Target, a ribosomal subunit interface protein from the Parcubacteria group: MNITIQATNFELTEAIKIYIHEKFDAFSRVLERWEKEGPLELKVEVAKTTQHHRHGDVFYAEVTLILPGKTLRAQDTEPDLHKAIDRVKDILHEEIKKYKDKQTV

Starting nanobody (VHH): QVQLQESGGGLVQAGGSLRLSCAASGSTVSLSKVTWYRQAPGKQREWVATMTSMGHKLYASSVEGRFTLSRDNAKNTVYLQMNSLKPEDTAVYYCNLWAGNSDYWGQGTQVTVSS

The predicted pose of the binder on its target:
Amino acid sequence: MNITIQATNFELTEAIKIYIHEKFDAFSRVLERWEKEGPLELKVEVAKTTQHHRHGDVFYAEVTLILPGKTLRAQDTEPDLHKAIDRVKDILHEEIKKYKDKQTV
Amino acid sequence: QVQLQESGGGLVQAGGSLRLSCAASGSTVSLSKVTWYRQAPGKQREWVATMTSMGHKLYASSVEGRFTLSRDNAKNTVYLQMNSLKPEDTAVYYCNLWAGNSDYWGQGTQVTVSS
């Protein structure tokens, strides 16, 4: 699985990159069958932002997984970056389960 | 080859409005993540707003409630509607497109807000 990461409005440290890889690399085993012809692409977008009715910073996370015949997406906003990443990982996991349940291959 | 073209900058009095455009051309690459930055003379480049790949809209606290992102997919264009402009909004505004693991930048458009 090829994971690409972009951060907006904060520094993308090595620690954050490692955390993101640790959360999403596990899906390579779950999707092993779909990677026989090459690695799947997972796009990760993270940002420090505000909510339009709140004070203070929040963190937005978004993931896009490109699969044969379908693109899976998840997003979440939390006061904590790690929590936002954890939430989108869990959402994406459920979407992967639904995708696999609909496939006969 | 992707080319970005910003437009809509100019001179406006405080309290006025401008609409900036970021149009992509010269490629089959669709707009995905489009980010607006600005840079005033003698200052660091500042994040303004982002239209995410899913179409979610994120704003810096300094512009939230005054600036609005929109997209016209038929024109492959993202707009930044800037209302209630202040002299502090004076800067060169740049759009950035992140697509296919590449960053693309426009040339910038000058926005000047007089008091």

The site was mainly a β-strand surface carrying target Gln6, Thr8, Glu45, Tyr60 and Glu62, with the loop around Thr50 at its edge. The binder met it with all three CDRs and some framework residues. Numbering runs sequentially along each chain, without an antibody scheme.

All structures and binding effects here were computed, and none was tested experimentally. Each mutant was made from, and compared with, the best design so far, called the baseline.

## Mutant 1: CDR2 and CDR3

Following S53T, H56M, W98Q and D103N, predicted affinity decreased relative to the baseline. Binder Thr53 kept the hydrogen bond to target Glu45, and Met56 still lay against target Tyr60. However, the smaller Gln98 no longer covered Glu45, and Asn103 lost the hydrogen bond to target Gln6. Reduced packing may have outweighed gains elsewhere, though no edit was isolated.

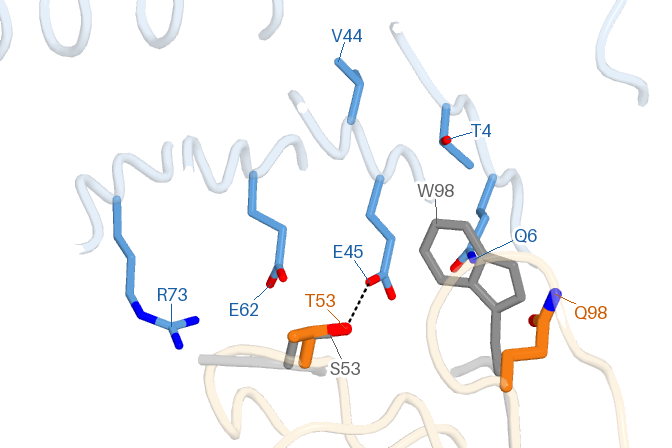
S53T and W98Q near target Gln6, Glu45 and Glu62, with old side chains gray, new ones orange and target residues blue. Here and below, any dashes link polar atoms that lie close in one sampled model; the description keeps to bonds found in a majority of the models.

## Mutant 2: position 33

The binder carrying K33R was predicted to underperform the baseline by a wide margin. In CDR1, Lys33 had hydrogen-bonded to target Gln6 and Thr8 and packed against Gln6 and Glu45. The mutant could not be placed reliably. Arginine preserves the charge, so the fit probably depended on lysine's slimmer shape and compact tip.

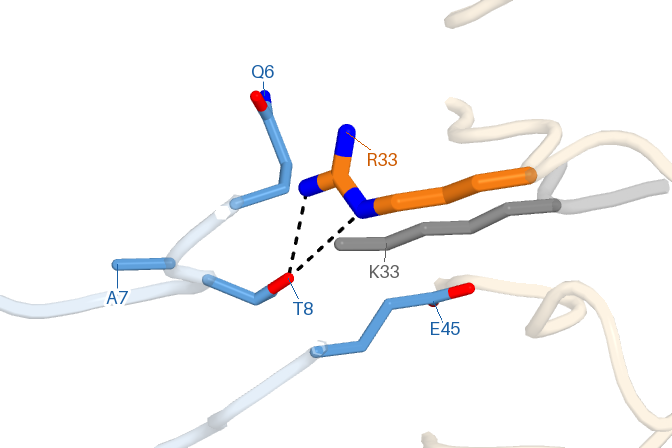
K33R beside target Gln6, Thr8 and Glu45.

## Mutant 3: position 103

D103S was roughly affinity-neutral in the model. CDR3 Asp103 had hydrogen-bonded to target Gln6, whereas serine made no lasting contact. That bond apparently contributed little, perhaps because water could replace it.

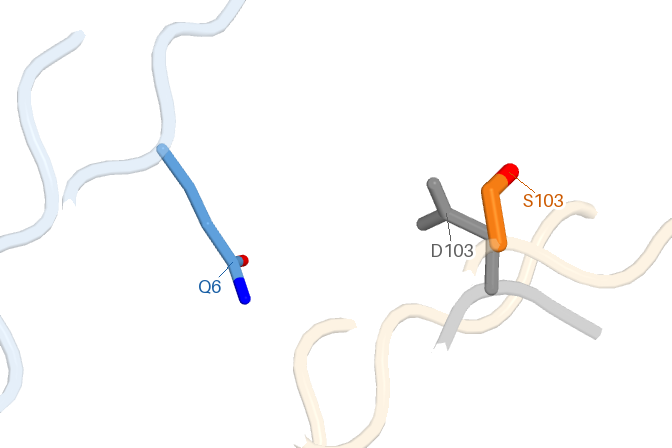
D103S beside target Gln6.

## Mutant 4: CDR2 and position 101

The binder was altered by T52I, L58K, Y59F and N101P, and its predicted grip loosened sharply. No dependable binding orientation emerged. Isoleucine removed the hydroxyl with which binder Thr52 could bond to target Glu62, while lysine put a charge where Leu58 had packed against target Thr49 and Tyr60. Either could have contributed, as could a proline constraining CDR3.

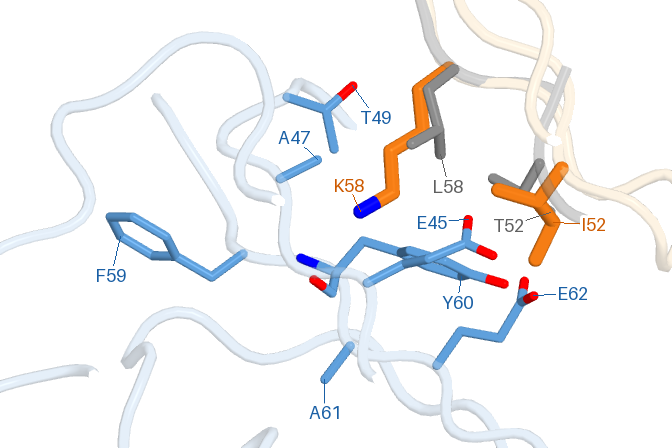
L58K and T52I, overlaid on the baseline pose, near target Thr49, Tyr60 and Glu62.

## Mutant 5: positions 52–54 and 103

Together, T52I, S53N, M54R and D103Y greatly impaired predicted binding and left the placement uncertain. Binder residues 52–54 had formed a hydrogen-bonded patch against target Glu45 and Glu62. Besides enlarging residues 52 and 53, the edits replaced Met54, which had packed against target Arg73, with a positive side chain. Crowding and repulsion were both plausible.

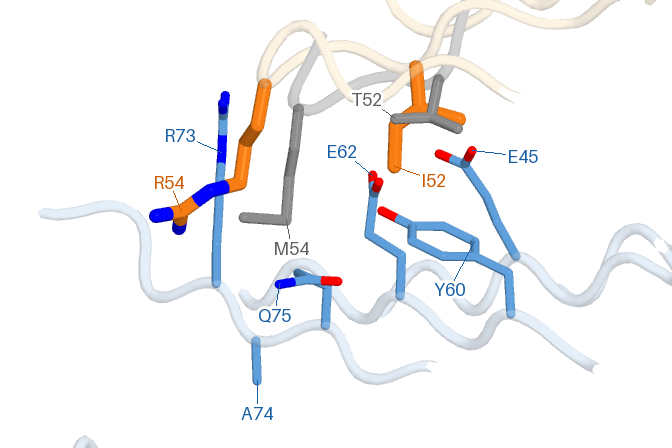
M54R and T52I, overlaid on the baseline pose, near target Glu62, Arg73 and Gln75.

## Mutant 6: all three CDRs

With K33H, S53R, N96H and N101R, computed affinity fell steeply, and the complex was poorly defined. Binder Asn96 and Asn101 had only grazed the target, so suspicion fell on the other edits. Histidine lacks Lys33's reach, and arginine may have been too large for Ser53's place beside target Glu45.

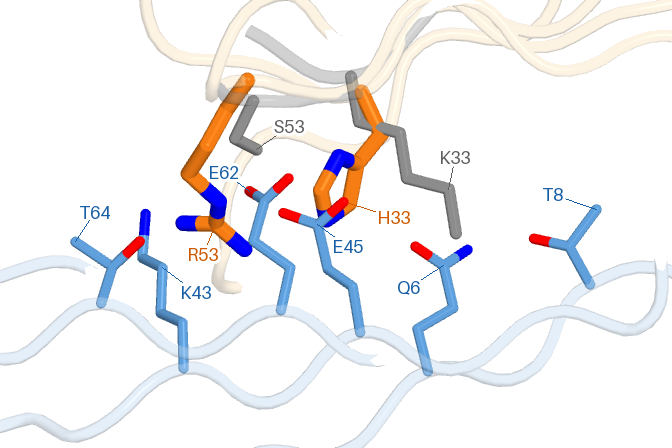
K33H and S53R, overlaid on the baseline pose, near target Gln6, Thr8 and Glu45.

## Mutant 7: CDR2 and position 103

The mutant bearing T50S, T52V, L58G and D103E was predicted to bind far less well than the baseline. It had no convincing orientation. Valine resembles binder Thr52 in shape but cannot donate a side-chain hydrogen bond to target Glu62, and glycine removed the leucine covering target Tyr60. These likely costs could not be separated.

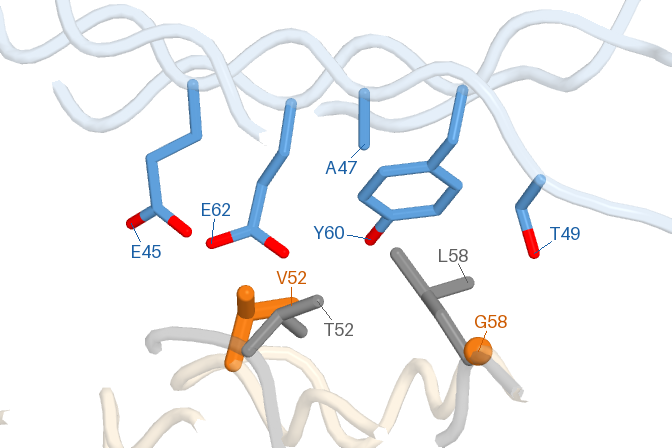
T52V and L58G, overlaid on the baseline pose, near target Thr49, Tyr60 and Glu62.

## Mutant 8: positions 31, 53, 59 and 101

The combination L31T, S53T, Y59D and N101R was predicted to enhance affinity and became the baseline. Binder Arg101 formed a salt bridge with target Glu41, where asparagine had only brushed Thr4. Binder Thr31 gained a backbone hydrogen bond to target Lys43, and Thr53 now bonded to Lys43 and Glu62 as well as Glu45.

Binder Trp98 also reached Lys43, and the Gly100 backbone bonded to target Thr4. Meanwhile, Asp59 gave up tyrosine's backbone bonds to target Thr49 and Thr50, and Asp103 released Gln6. Closer engagement of the strands seemed to outweigh these losses, but no single edit could be credited.

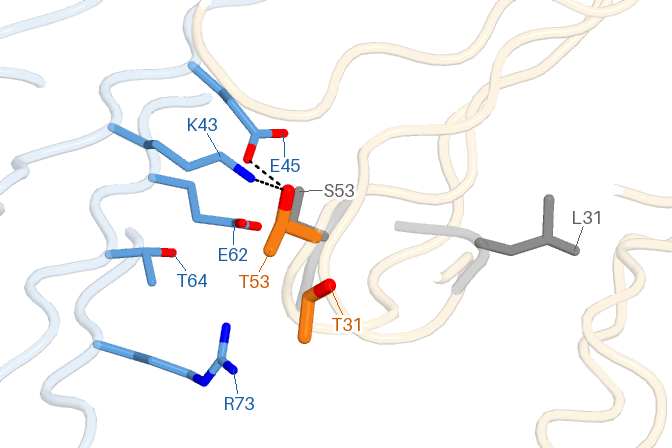
S53T and L31T near target Lys43, Glu45 and Glu62.

## Mutant 9: position 52

T52R greatly loosened the binder's modeled grip, leaving no trustworthy placement. Binder Thr52 had packed against target Tyr60 while hydrogen-bonding to Glu62. Although arginine could pair with glutamate in principle, the space probably required something small. A need for a compact hydroxyl would also fit the earlier isoleucine and valine mutants.

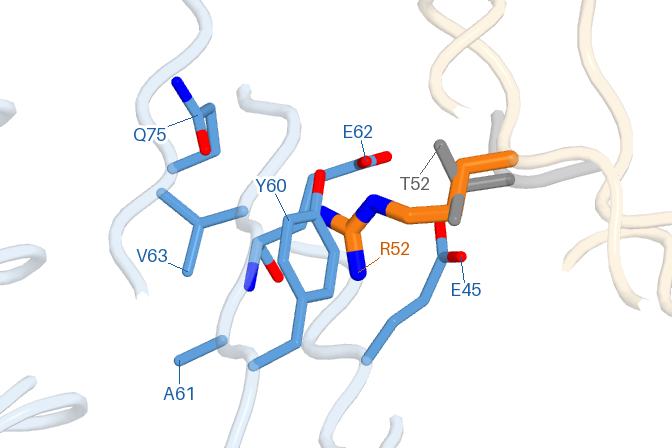
T52R, overlaid on the baseline pose, near target Glu45, Tyr60 and Glu62.

## Mutant 10: CDR2 and position 101

The set T53S, K57A, D59Y and R101N impaired predicted binding. Reverting binder Arg101 removed the salt bridge to target Glu41, and Trp98 and Gly100 lost contact with target Thr4. Binder Ser53 kept most of its bonds, while residue 57 made no stable contact in either form. Tyr59 regained a backbone bond to target Thr49, apparently too little to offset the CDR3 losses.

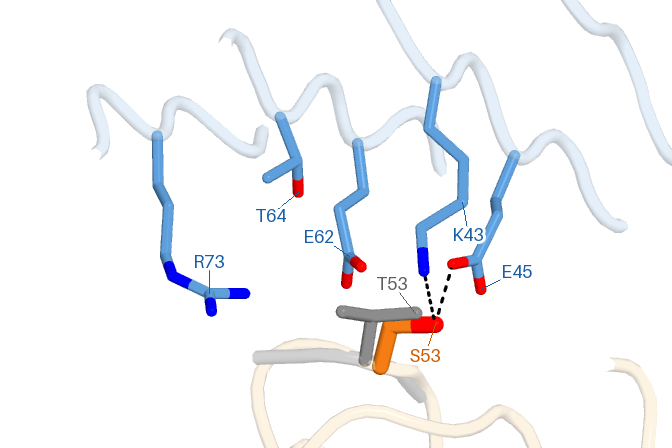
T53S near target Lys43, Glu45 and Glu62.

## Mutant 11: positions 33, 53, 54 and 98

After K33W, T53R, M54K and W98P, predicted affinity dropped heavily. No reliable complex was obtained, and every edit had struck a central contact. Bulky residues replaced binder Lys33 and Thr53, lysine brought positive charge toward target Arg73, and proline removed the broad ring that had covered target Thr4, Ile5, Gln6, Lys43 and Glu45.

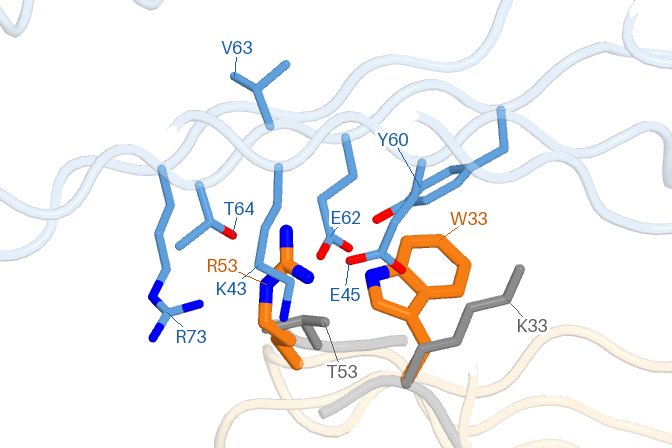
K33W and T53R, overlaid on the baseline pose, near target Lys43, Glu45 and Glu62.

## Mutant 12: positions 33, 52, 98 and 103

The binder with K33T, T52F, W98Y and D103Q fell far short of the baseline in predicted binding. Its orientation was unresolved. Threonine was probably too short to replace Lys33 at target Gln6 and Thr8, and phenylalanine too bulky and nonpolar for position 52. Those edits obscured whether tyrosine could stand in for Trp98.

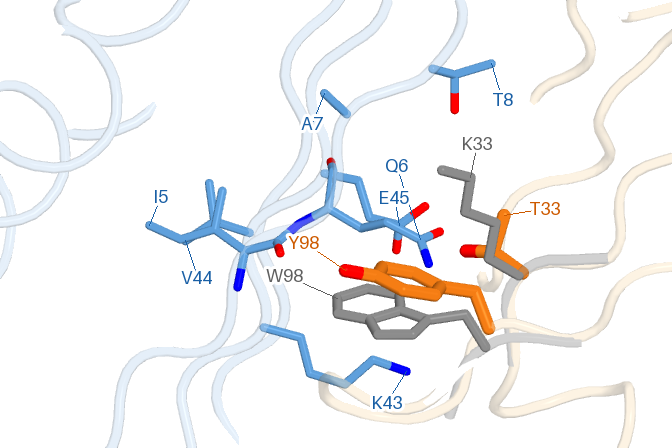
W98Y and K33T, overlaid on the baseline pose, near target Gln6, Thr8 and Glu45.

## Mutant 13: position 56

H56V was an affinity-enhancing edit in the model and was carried forward into the baseline. In CDR2, histidine had packed against target Tyr60 and Gln75, whereas valine touched only Tyr60. The contacts alone did not explain the gain. A small nonpolar side chain may have been easier to bury against the aromatic ring.

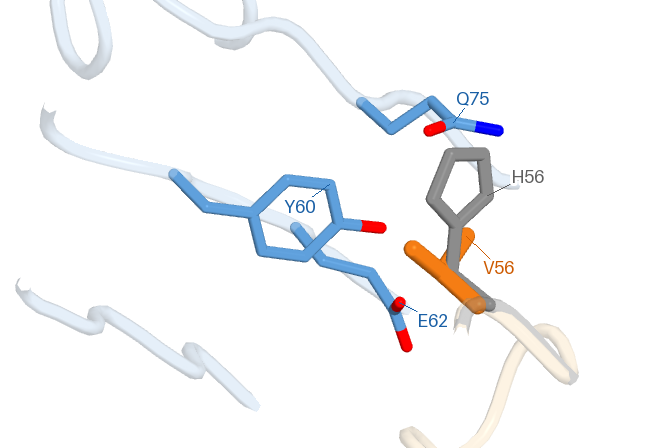
H56V near target Tyr60, Glu62 and Gln75.

## Mutant 14: CDR1 and CDR2

The binder was altered by S32P, T53V, L58G and D59E, which severely weakened its predicted hold. It could not be positioned with confidence. Valine lacked the hydroxyl that binder Thr53 had offered target Lys43 and Glu45, and glycine again removed packing against target Tyr60. Proline might also have distorted CDR1 beside Lys33.

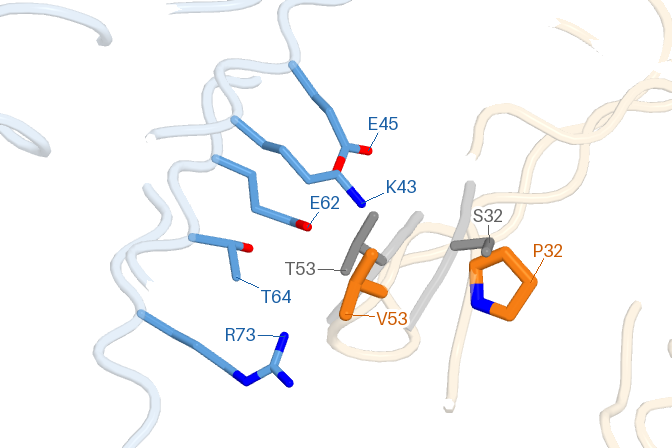
T53V and S32P, overlaid on the baseline pose, near target Lys43, Glu45 and Glu62.

## Mutant 15: position 53

T53S left predicted binding about the same, so threonine stayed. Binder Ser53 reproduced the side-chain bonds to target Lys43 and Glu45 and the backbone bonds to Glu45 and Glu62. The methyl group thus seemed dispensable, suggesting that the other edits accounted for the changes in mutants 8 and 10.

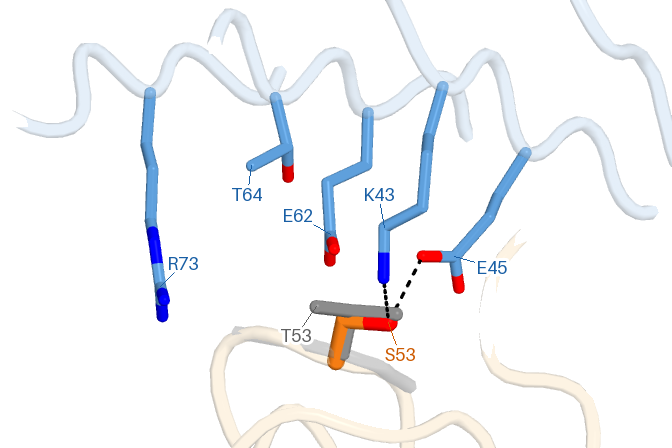
T53S beside target Lys43, Glu45 and Glu62.

## Mutant 16: position 100

With G100H, predicted affinity decreased. Binder Gly100 had made a backbone hydrogen bond to target Thr4, but histidine held no stable contact. Binder Lys33 also lost its bond to target Gln6, and Trp98 its packing against Glu45. Glycine probably allowed a close approach or backbone shape that histidine could not adopt.

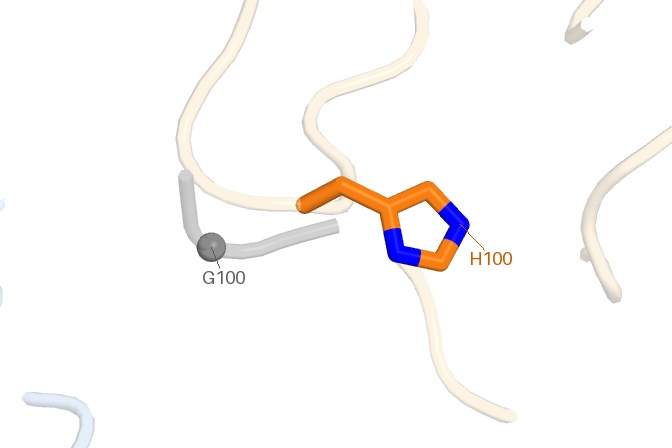
G100H, with the baseline binder overlaid on the mutant's pose and no target residue near enough to be drawn.

## The resulting design

The best design was mutant 13, carrying L31T, S53T, H56V, Y59D and N101R. It was predicted to bind far better than the starting nanobody, with moderate confidence in the modeled interface.

Final sequence: QVQLQESGGGLVQAGGSLRLSCAASGSTVSTSKVTWYRQAPGKQREWVATMTTMGVKLDASSVEGRFTLSRDNAKNTVYLQMNSLKPEDTAVYYCNLWAGRSDYWGQGTQVTVSS

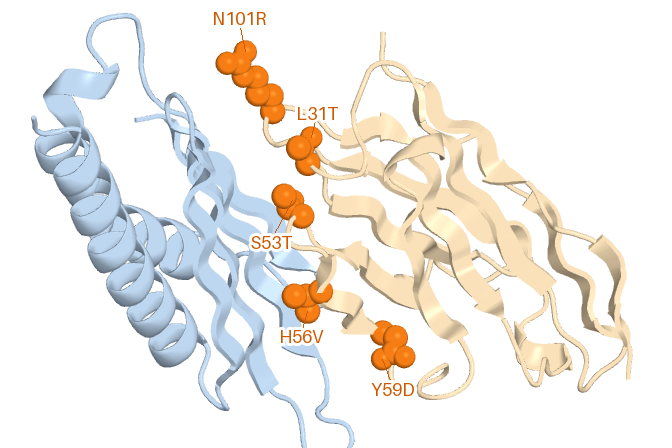
The whole final complex, with the target pale blue, the binder pale orange and side chains that differ from the start as orange spheres.

## What the target wanted

The predictions favored a polar core of closely fitted binder residues: Lys33 against target Gln6, Thr8 and Glu45, Thr52 against Glu62, and serine or threonine at 53 between Lys43 and Glu45. Around it, they favored a small hydrophobic residue at 56 against target Tyr60 and glycine at 100 beside target Thr4.

Support was less direct for binder Thr31 at target Lys43, Arg101 at Glu41, and the packing of Met54, Leu58 and Trp98, since these were changed only in combinations. The bond from binder Asp103 appeared expendable, as did contacts with the loop around target Thr50.

The clearest things to avoid were arginine at binder positions 33 or 52, despite the nearby glutamates, and histidine at 100. Mutants that removed the hydroxyl at 52 or 53, or replaced Leu58 with glycine or lysine, also had consistently poor predictions, though always alongside other edits.